# Mutating a minibinder against Paenibacillus FlgN

Target, the flagellar biosynthesis protein FlgN from Paenibacillus: MSMTGMIEILQQQLNLYERLLVCEEEKKPLILANEVVKLNVLTQKEKLLTAQADELETNRLLMTARHFKELGFRNRSGILSDLIKSVNHPEEKRQLMEMHESLTRVLTRLKQINEENQMLIQQSLDFVNFSISLMVEDPNEDVTYQHPMSTNYGNKRNWYDSRA

Starting minibinder, 75 residues: MSRRRSSKKMIRLLKIAASWLQVMRNENDDDDDDDDDIEEMLELVQKALQLAENGGDEETIKKILRKFLRIFRRQ

Folding the sequences together gives this model.
């Protein structure tokens, strides 16, 4: 079985993952600037790209299974490195190794940036939650004459005494 | 006037909270257990926002937001 179809699928996946990487890189300034509407638009673009990449991955796994079946093996993992080990044609093997290296690099970078963006989104939510807590749980809102508080009820002077 | 300004500040903050919870939900997979907590938090914030915009009881709004904060702190 020729690896031409597999190499073509891998190239299309690489192109889609590179576009996803650009999207993830564009998220960071939007998160930092609280540009939620623009951020959601970018996330929808990513979902479309991810769906295309998942379709290609399904096709890649089917071609991998067909390849091993033609070699007389039972179903094996869809791991690209296992496929490359089974390929004897030198030029096809070289091209597959190059594609594997490129895909590994892009996916590793994509995972790292995605994880960083998820942390930044969580930090933005943490800040909003903290702001809500200050408005809901102000200790000076309870009107008691026994409270050891500043000179005014709910006064801004209390921020100075409590840095939570 | 000070109370009116405080209510507008709360409404703005709740809108921002709902927006960021929607972002978090959109970033998650549908089968993630964290989605249940995000959905509950979003529902509570949206309920509080609706009450605040319609002049609802302030103590009822705070009670809803205290529940939201308890779920958030569990994270």
């Amino acid at each position: 079985m020729s690896m031409t179809g597999m190499i073509e699928i891998l190239q299309q996946q690489l192109n889609l993952y590179e576009r996803l990487l650009v999207c993830e890189e564009e998220k960071k300034p939007l998160i930092l600037a609280n540009e939620v509407v623009k951020l959601n638009v970018l996330t929808q673009k990513e979902k479309l790209l991810t769906a295309q990449a998942d379709e290609l991955e399904t096709n890649r796994l089917l071609m991998t299974a067909r390849h091993f079946k033609e070699l007389g093996f039972r179903n094996r993992s869809g791991i690209l490195s296992d496929l490359i080990k089974s390929v004897n044609h030198p030029e096809e093997k070289r091209q597959l190794m190059e594609m594997h290296e490129s895909l590994t690099r892009v996916l590793t970078r994509l995972k790292q940036i995605n994880e960083e963006n998820q942390m930044l989104i969580q930090q933005s939510l943490d800040f909003v939650n903290f702001s809500i807590s200050l408005m809901v749980e102000d200790p000076n809102e309870d009107v008691t004459y026994q409270h050891p508080m500043s000179t005014n009820y709910g006064n801004k002077r209390n921020w100075y005494d409590s840095r939570a | 006037m000070s109370r009116r300004r405080s209510s507008k500040k709360m409404i703005r903050l709740l809108k921002i909270a709902a927006s960021w919870l929607q972002v978090m939900r959109n970033e998650n997979d549908d089968d993630d257990d964290d989605d249940d907590d995000i959905e509950e938090m979003l529902e509570l914030v949206q309920k509080a926002l609706q009450l605040a915009e319609n002049g609802g009881d302030e103590e009822t709004i705070k009670k809803i937001l205290r529940k939201f904060l308890r779920i958030f702190r569990r994270q």

The site is mostly helical. Target I31, V36, L39 and I121 form a hydrophobic patch, which continues along L125, V128, I132, M135 and V136. Beside it lies a polar cluster of target E24, K27, T43, E46 and Q118. The binder presents helices 1 and 3 to this surface.

All structures and outcomes here are computed predictions, not measurements. Each variant is made from, and compared with, the best design so far, called the template.

## 1. Q22->E/L65->I

Q22->E/L65->I is predicted to come out ahead of the starting design. Binder position 22, in helix 1, has no steady contact in either form. In helix 3, isoleucine keeps leucine's contact with target V136 but leaves I132. Among other shifts, binder W20 gains target L125, and binder E27 forms a salt bridge with target R157. Neither mutation can be credited alone, and both enter the template.

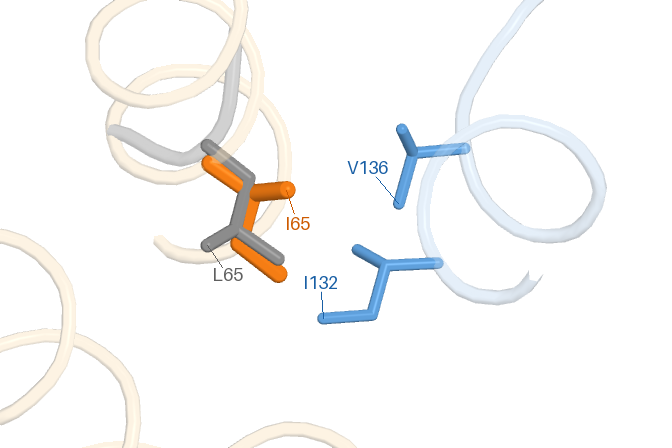
L65->I near target I132 and V136, with the old binder laid onto the new pose, the old side chain gray, the new one orange and target residues blue. Each close-up shows one of several predicted models, with close polar atoms joined by dashes; the text follows the consensus of the predictions, so the two can differ.

## 2. L14->Q/D30->E

With L14->Q/D30->E, the modelled hold on the target is looser. Binder position 14 only grazes target I132 before and after, and loop position 30 has no steady partner. Contacts with target Y153 and R157 disappear elsewhere. Polar glutamine may suit helix 1 packing less than leucine, though the pair leaves the cause open.

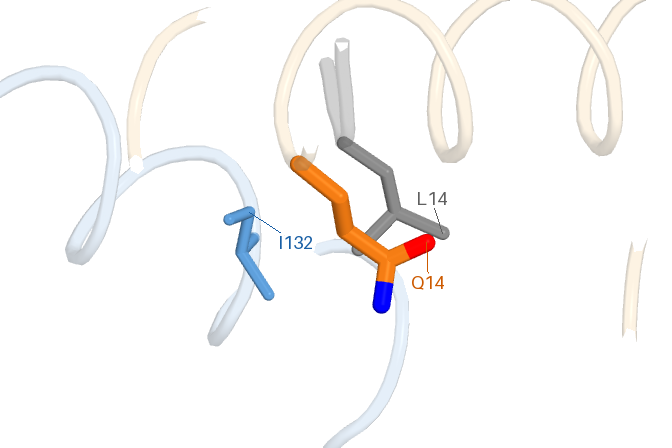
L14->Q beside target I132.

## 3. L21->D/E27->N

With L21->D/E27->N built in, the target is expected to find the binder a looser partner. Aspartate loses the hydrophobic contact of binder L21 with target L125. Neutral asparagine gives up binder E27's salt bridges to target K27 and R157, and hydrogen-bonds to target N40, Q44 and K47 in a shifted pose. The new bonds apparently do not compensate.

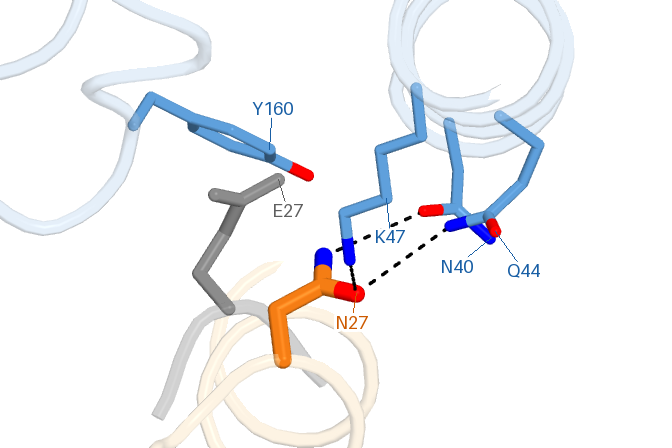
E27->N with target N40, Q44 and K47, the old binder laid onto the new pose.

## 4. I16->M/Q75->F

Carrying I16->M/Q75->F, the binder is predicted to be no different from the template. Methionine in helix 1 lies against target V128 as isoleucine does. The binder's last residue trades packing on target Y153 for a faint touch of Q122. Neither mutation is kept.

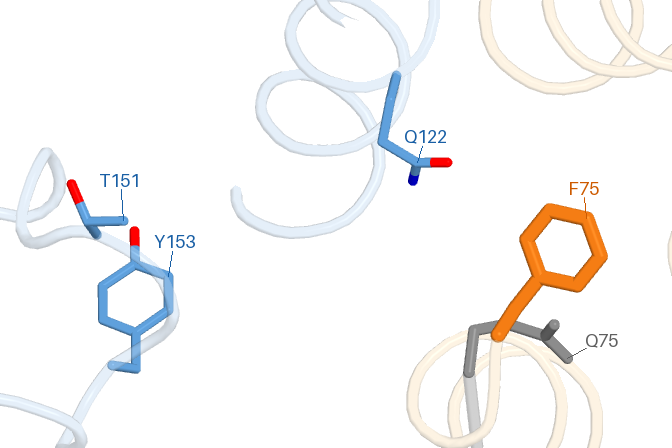
Q75->F with target Q122, T151 and Y153.

## 5. E27->N

For the E27->N variant, the computed affinity declines. The binder's glutamate pairs with target K27 and R157 and hydrogen-bonds to T43 and Q118. The shorter, uncharged asparagine merely brushes target K27, T43 and I121, and the pose moves. A carboxylate with this reach seems worthwhile despite the like charges of target E24 and E46 nearby.

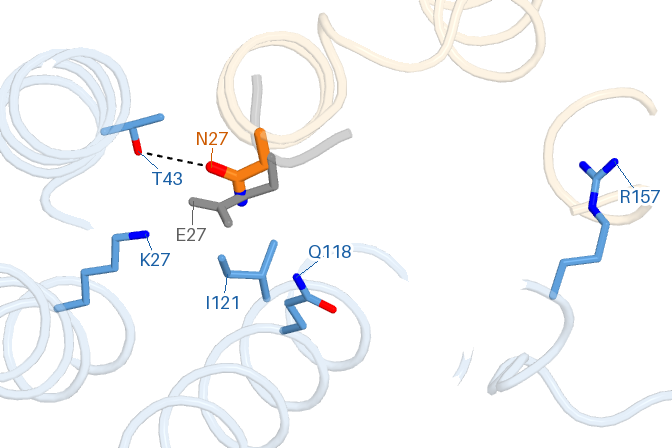
E27->N among target K27, T43, Q118, I121 and R157.

## 6. I16->S

I16->S is expected to improve binding. Serine keeps this helix 1 position against target V128, while the binder loses the links from E27 to target R157 and from D34 to target Y153. The contacts do not explain the gain. Since methionine brings no benefit in variant 4, a smaller side chain may ease crowding. S16 joins the template.

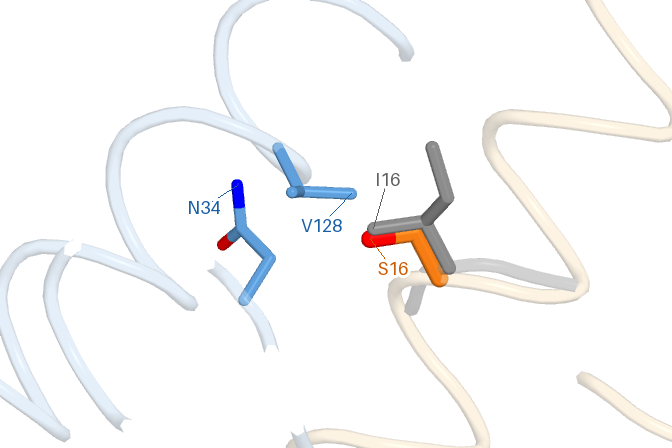
I16->S with target N34 and V128.

## 7. W20->L/F72->A

W20->L/F72->A is predicted to fall behind the template. In helix 1, binder W20 spans target I31, N34, V36, L39, I121, S124 and L125, whereas leucine reaches only S124 and L125. In helix 3, alanine removes a ring that rests on target L125, D126 and N129. Either loss of aromatic surface could contribute.

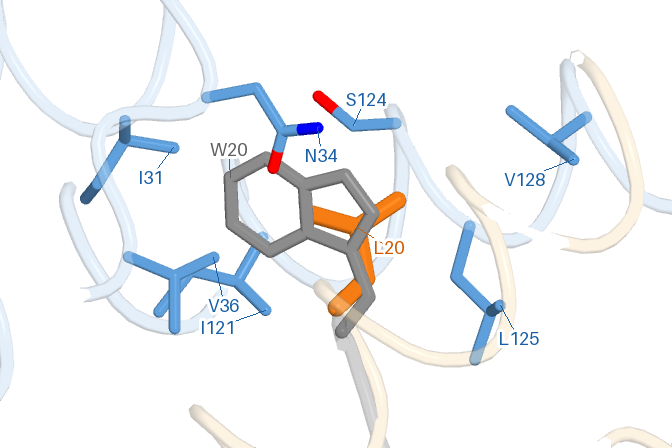
W20->L with target I31, N34, V36, I121, S124 and L125.

## 8. S19->G/Q50->F

Under S19->G/Q50->F, the modelled hold is neither tighter nor looser. Glycine thins the contact of binder position 19 with target V36, and position 50, in helix 2, stays out of the interface. The template is unchanged.

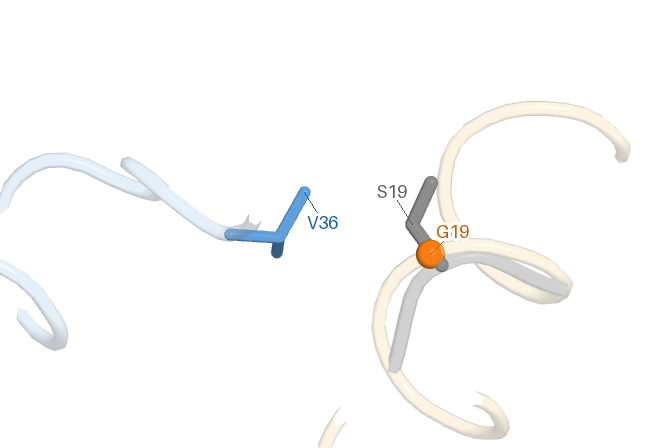
S19->G beside target V36.

## 9. L42->I

If L42->I is introduced, the target is expected to find an unchanged partner. Neither isomer at this helix 2 position makes steady contact with the target, and the template keeps leucine.

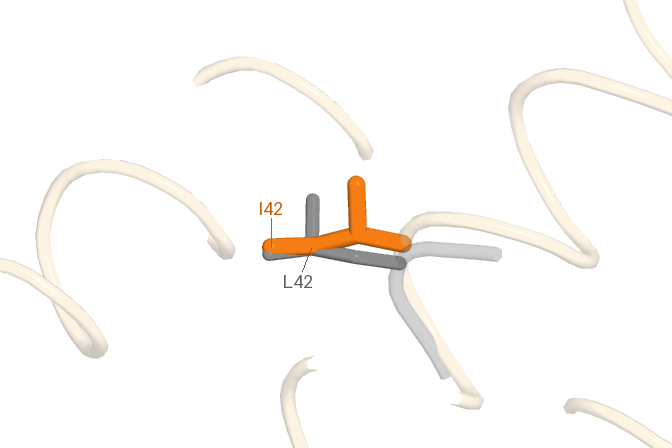
L42->I, with no target residue close enough to draw.

## 10. W20->L/E27->N

Carrying W20->L/E27->N, the design is predicted to be a far weaker binder than the template. Leucine retains target I121, S124 and L125 but loses I31, N34, V36 and L39. Asparagine makes a hydrogen bond to target K27 in place of the salt bridge, and binder N26 loses its bonds to target N40 and K47. Hydrophobic and polar contacts erode together.

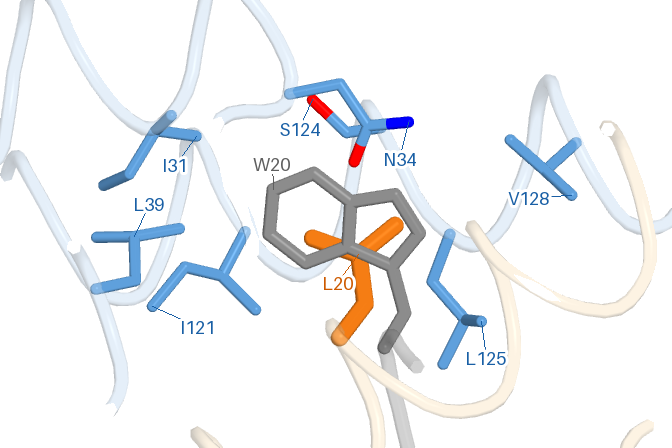
W20->L with target I31, N34, L39, I121, S124 and L125.

## 11. M10->L

For the M10->L variant, the computed affinity holds steady. Early in helix 1, leucine keeps target M135 and lets go of I132, suggesting that methionine's extra reach is dispensable. The template keeps M10.

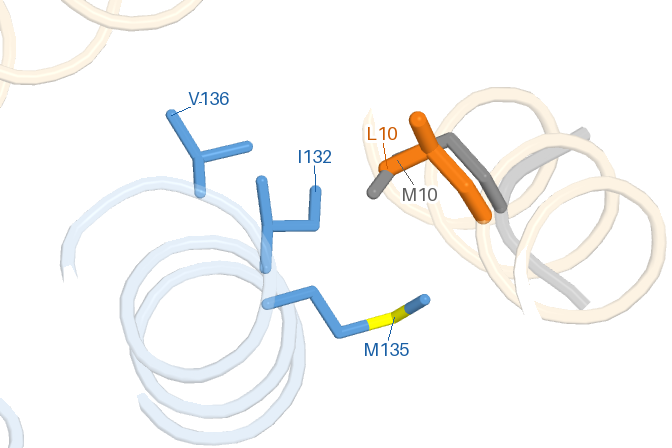
M10->L near target I132, M135 and V136.

## 12. F72->Y

F72->Y is expected to leave binding as it is. The ring still lies on target L125, D126 and N129, and tyrosine adds hydrogen bonds to target Q122 and D126. These may only repay the cost of taking polar groups out of water. The mutation is not kept.

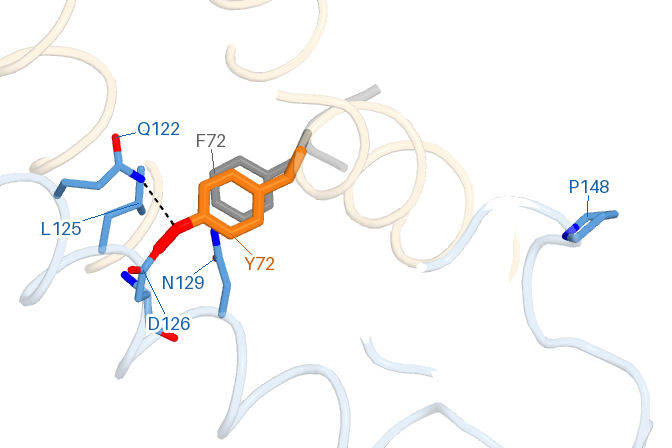
F72->Y with target Q122, L125, D126 and N129.

## 13. W20->L

W20->L alone is predicted to land far behind the template. Leucine holds only target S124 and L125. Its neighbours suffer too: binder V23 loses target V36, and binder N26 and E27 lose hydrogen bonds to target K47 and Q118, respectively. The broad indole appears to bridge the target's helices and seat this stretch of helix 1.

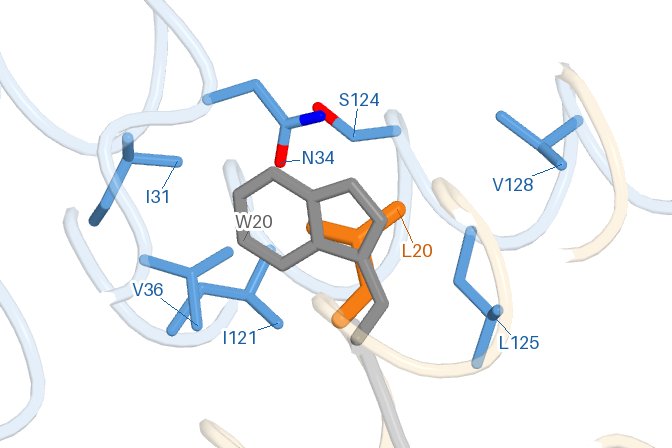
W20->L facing target I31, N34, V36, I121, S124 and L125.

## 14. W20->L/I65->V

With W20->L/I65->V, the modelled hold is looser. Binder position 20 again retreats to target S124 and L125, while valine in helix 3 preserves the contact with target V136. Variant 13 points to the missing tryptophan as the cause, though the contacts do not clearly explain why the drop is smaller here and in variant 7.

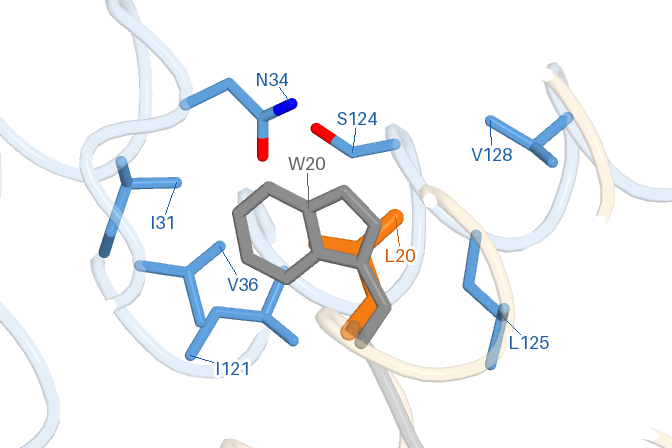
W20->L amid target I31, N34, V36, I121, S124 and L125.

## 15. L21->M/F68->Q

Given L21->M/F68->Q, the target is expected to find much the same partner. Methionine maintains the hydrophobic contact with target L125 that aspartate loses in variant 3. In helix 3, glutamine only skims target N129, where phenylalanine packs. The template stands.

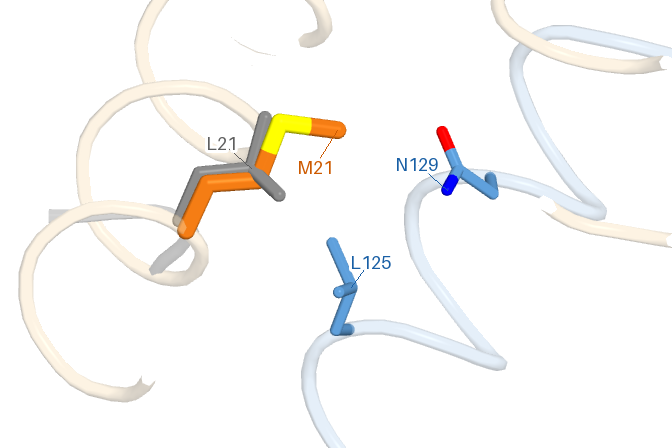
L21->M with target L125 and N129.

## 16. L14->R/A17->S

Carrying L14->R/A17->S, the binder is predicted to be far weaker. It cannot be placed reliably on the target, so its new contacts are unknown. In the template, binder L14 grazes target I132, and A17 sits lightly over target L125, V128, N129 and I132. A bulky charge or a hydroxyl may be hard to accommodate over this largely hydrophobic surface, but their effects cannot be separated.

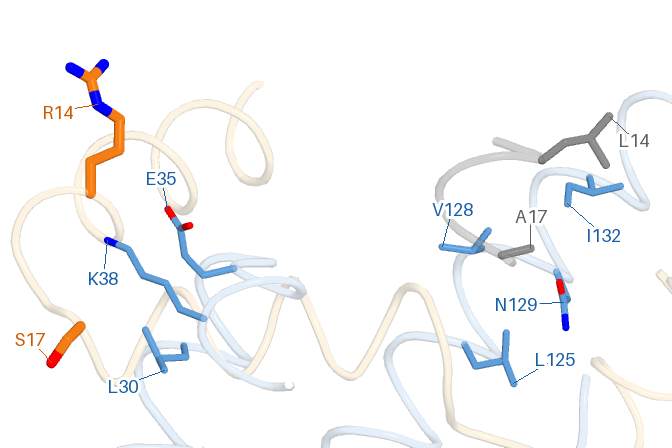
L14->R and A17->S with target residues including L125, V128, N129 and I132, the variant laid onto the template's pose.

## 17. M10->L/R66->I

For the M10->L/R66->I variant, the computed affinity stays level. Binder L10 again keeps only target M135. In helix 3, isoleucine replaces arginine's hydrogen bond to the backbone of target V136 with packing on that residue, apparently an even trade. Neither mutation is carried forward.

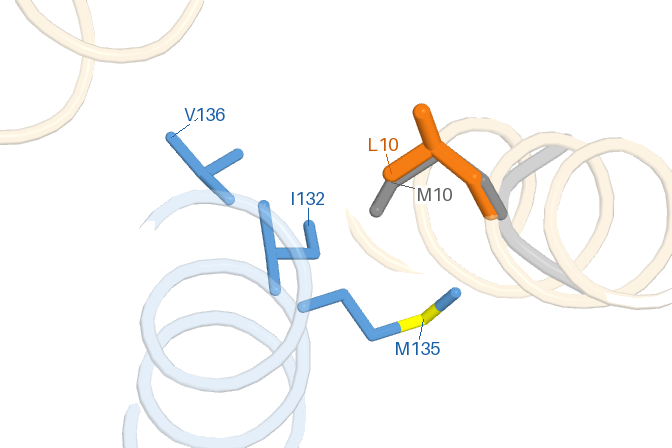
M10->L beside target I132, M135 and V136.

## 18. M24->S/E27->Y

M24->S/E27->Y is expected to weaken binding. Serine withdraws binder position 24 from target L125. Tyrosine hydrogen-bonds to target E24 and rests against K27, N114, Q118 and I121, but cannot form glutamate's salt bridge. This agrees with variant 5, although the lost methionine may also matter.

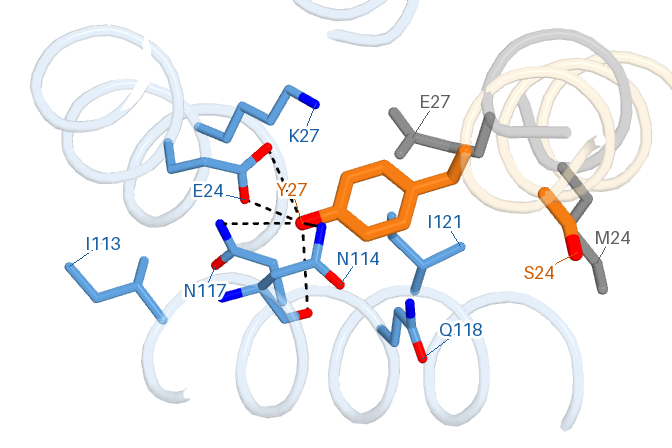
M24->S and E27->Y with target E24, K27, N114, Q118 and I121.

## 19. L14->I/S19->G

L14->I/S19->G is predicted to come out level with the template. Isoleucine keeps binder position 14 hydrophobic and just touching target I132, and glycine again lightens the contact with target V36. Binder M10 moves from target I132 to V136. Neither mutation is adopted.

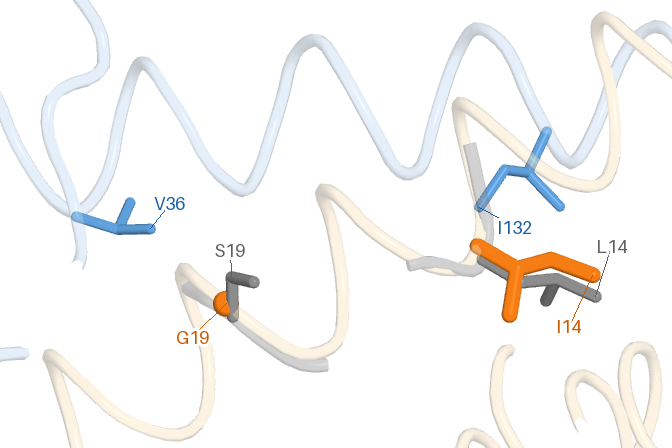
L14->I and S19->G with target I132 and V36.

## The final design

The best design comes from variant 6. It carries Q22->E/L65->I and I16->S and is predicted to bind better than the start, with a confidently modelled interface.

Final sequence: MSRRRSSKKMIRLLKSAASWLEVMRNENDDDDDDDDDIEEMLELVQKALQLAENGGDEETIKKIIRKFLRIFRRQ

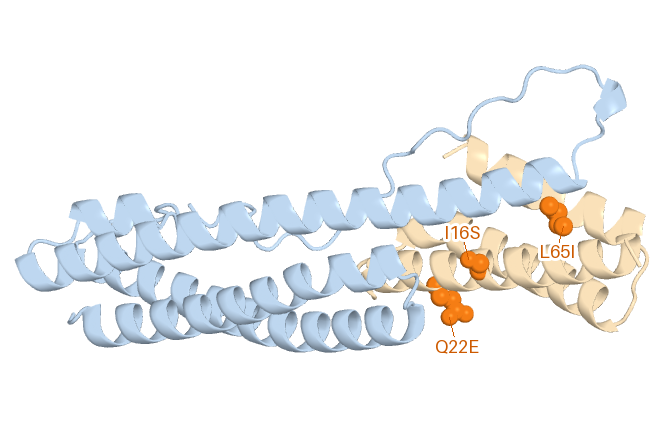
The final complex, with the target pale blue, the binder pale orange and the side chains that differ from the start as orange spheres.

## What FlgN wants from a binder

The predictions favor two anchors on binder helix 1: tryptophan at 20, spanning the patch around target I31, V36, L39 and I121, and glutamate at 27, reaching target K27, T43 and Q118. They also prefer small serine to isoleucine at binder position 16, against target V128.

Evidence from paired mutations is less direct, but supports hydrophobic side chains at binder positions 14, 21 and 24, alanine at 17, and E22 together with I65. Helix 3 covers the target from L125 to V136 and accepts either phenylalanine or tyrosine at 72. Binder positions 10, 19, 42, 50, 66, 68 and 75 tolerate the replacements tried, without predicted gain.

The changes to avoid, by these predictions, are shrinking binder W20, removing the charge of E27 and, less certainly, making positions 14, 17, 21 or 24 polar where they meet the target's hydrophobic surface.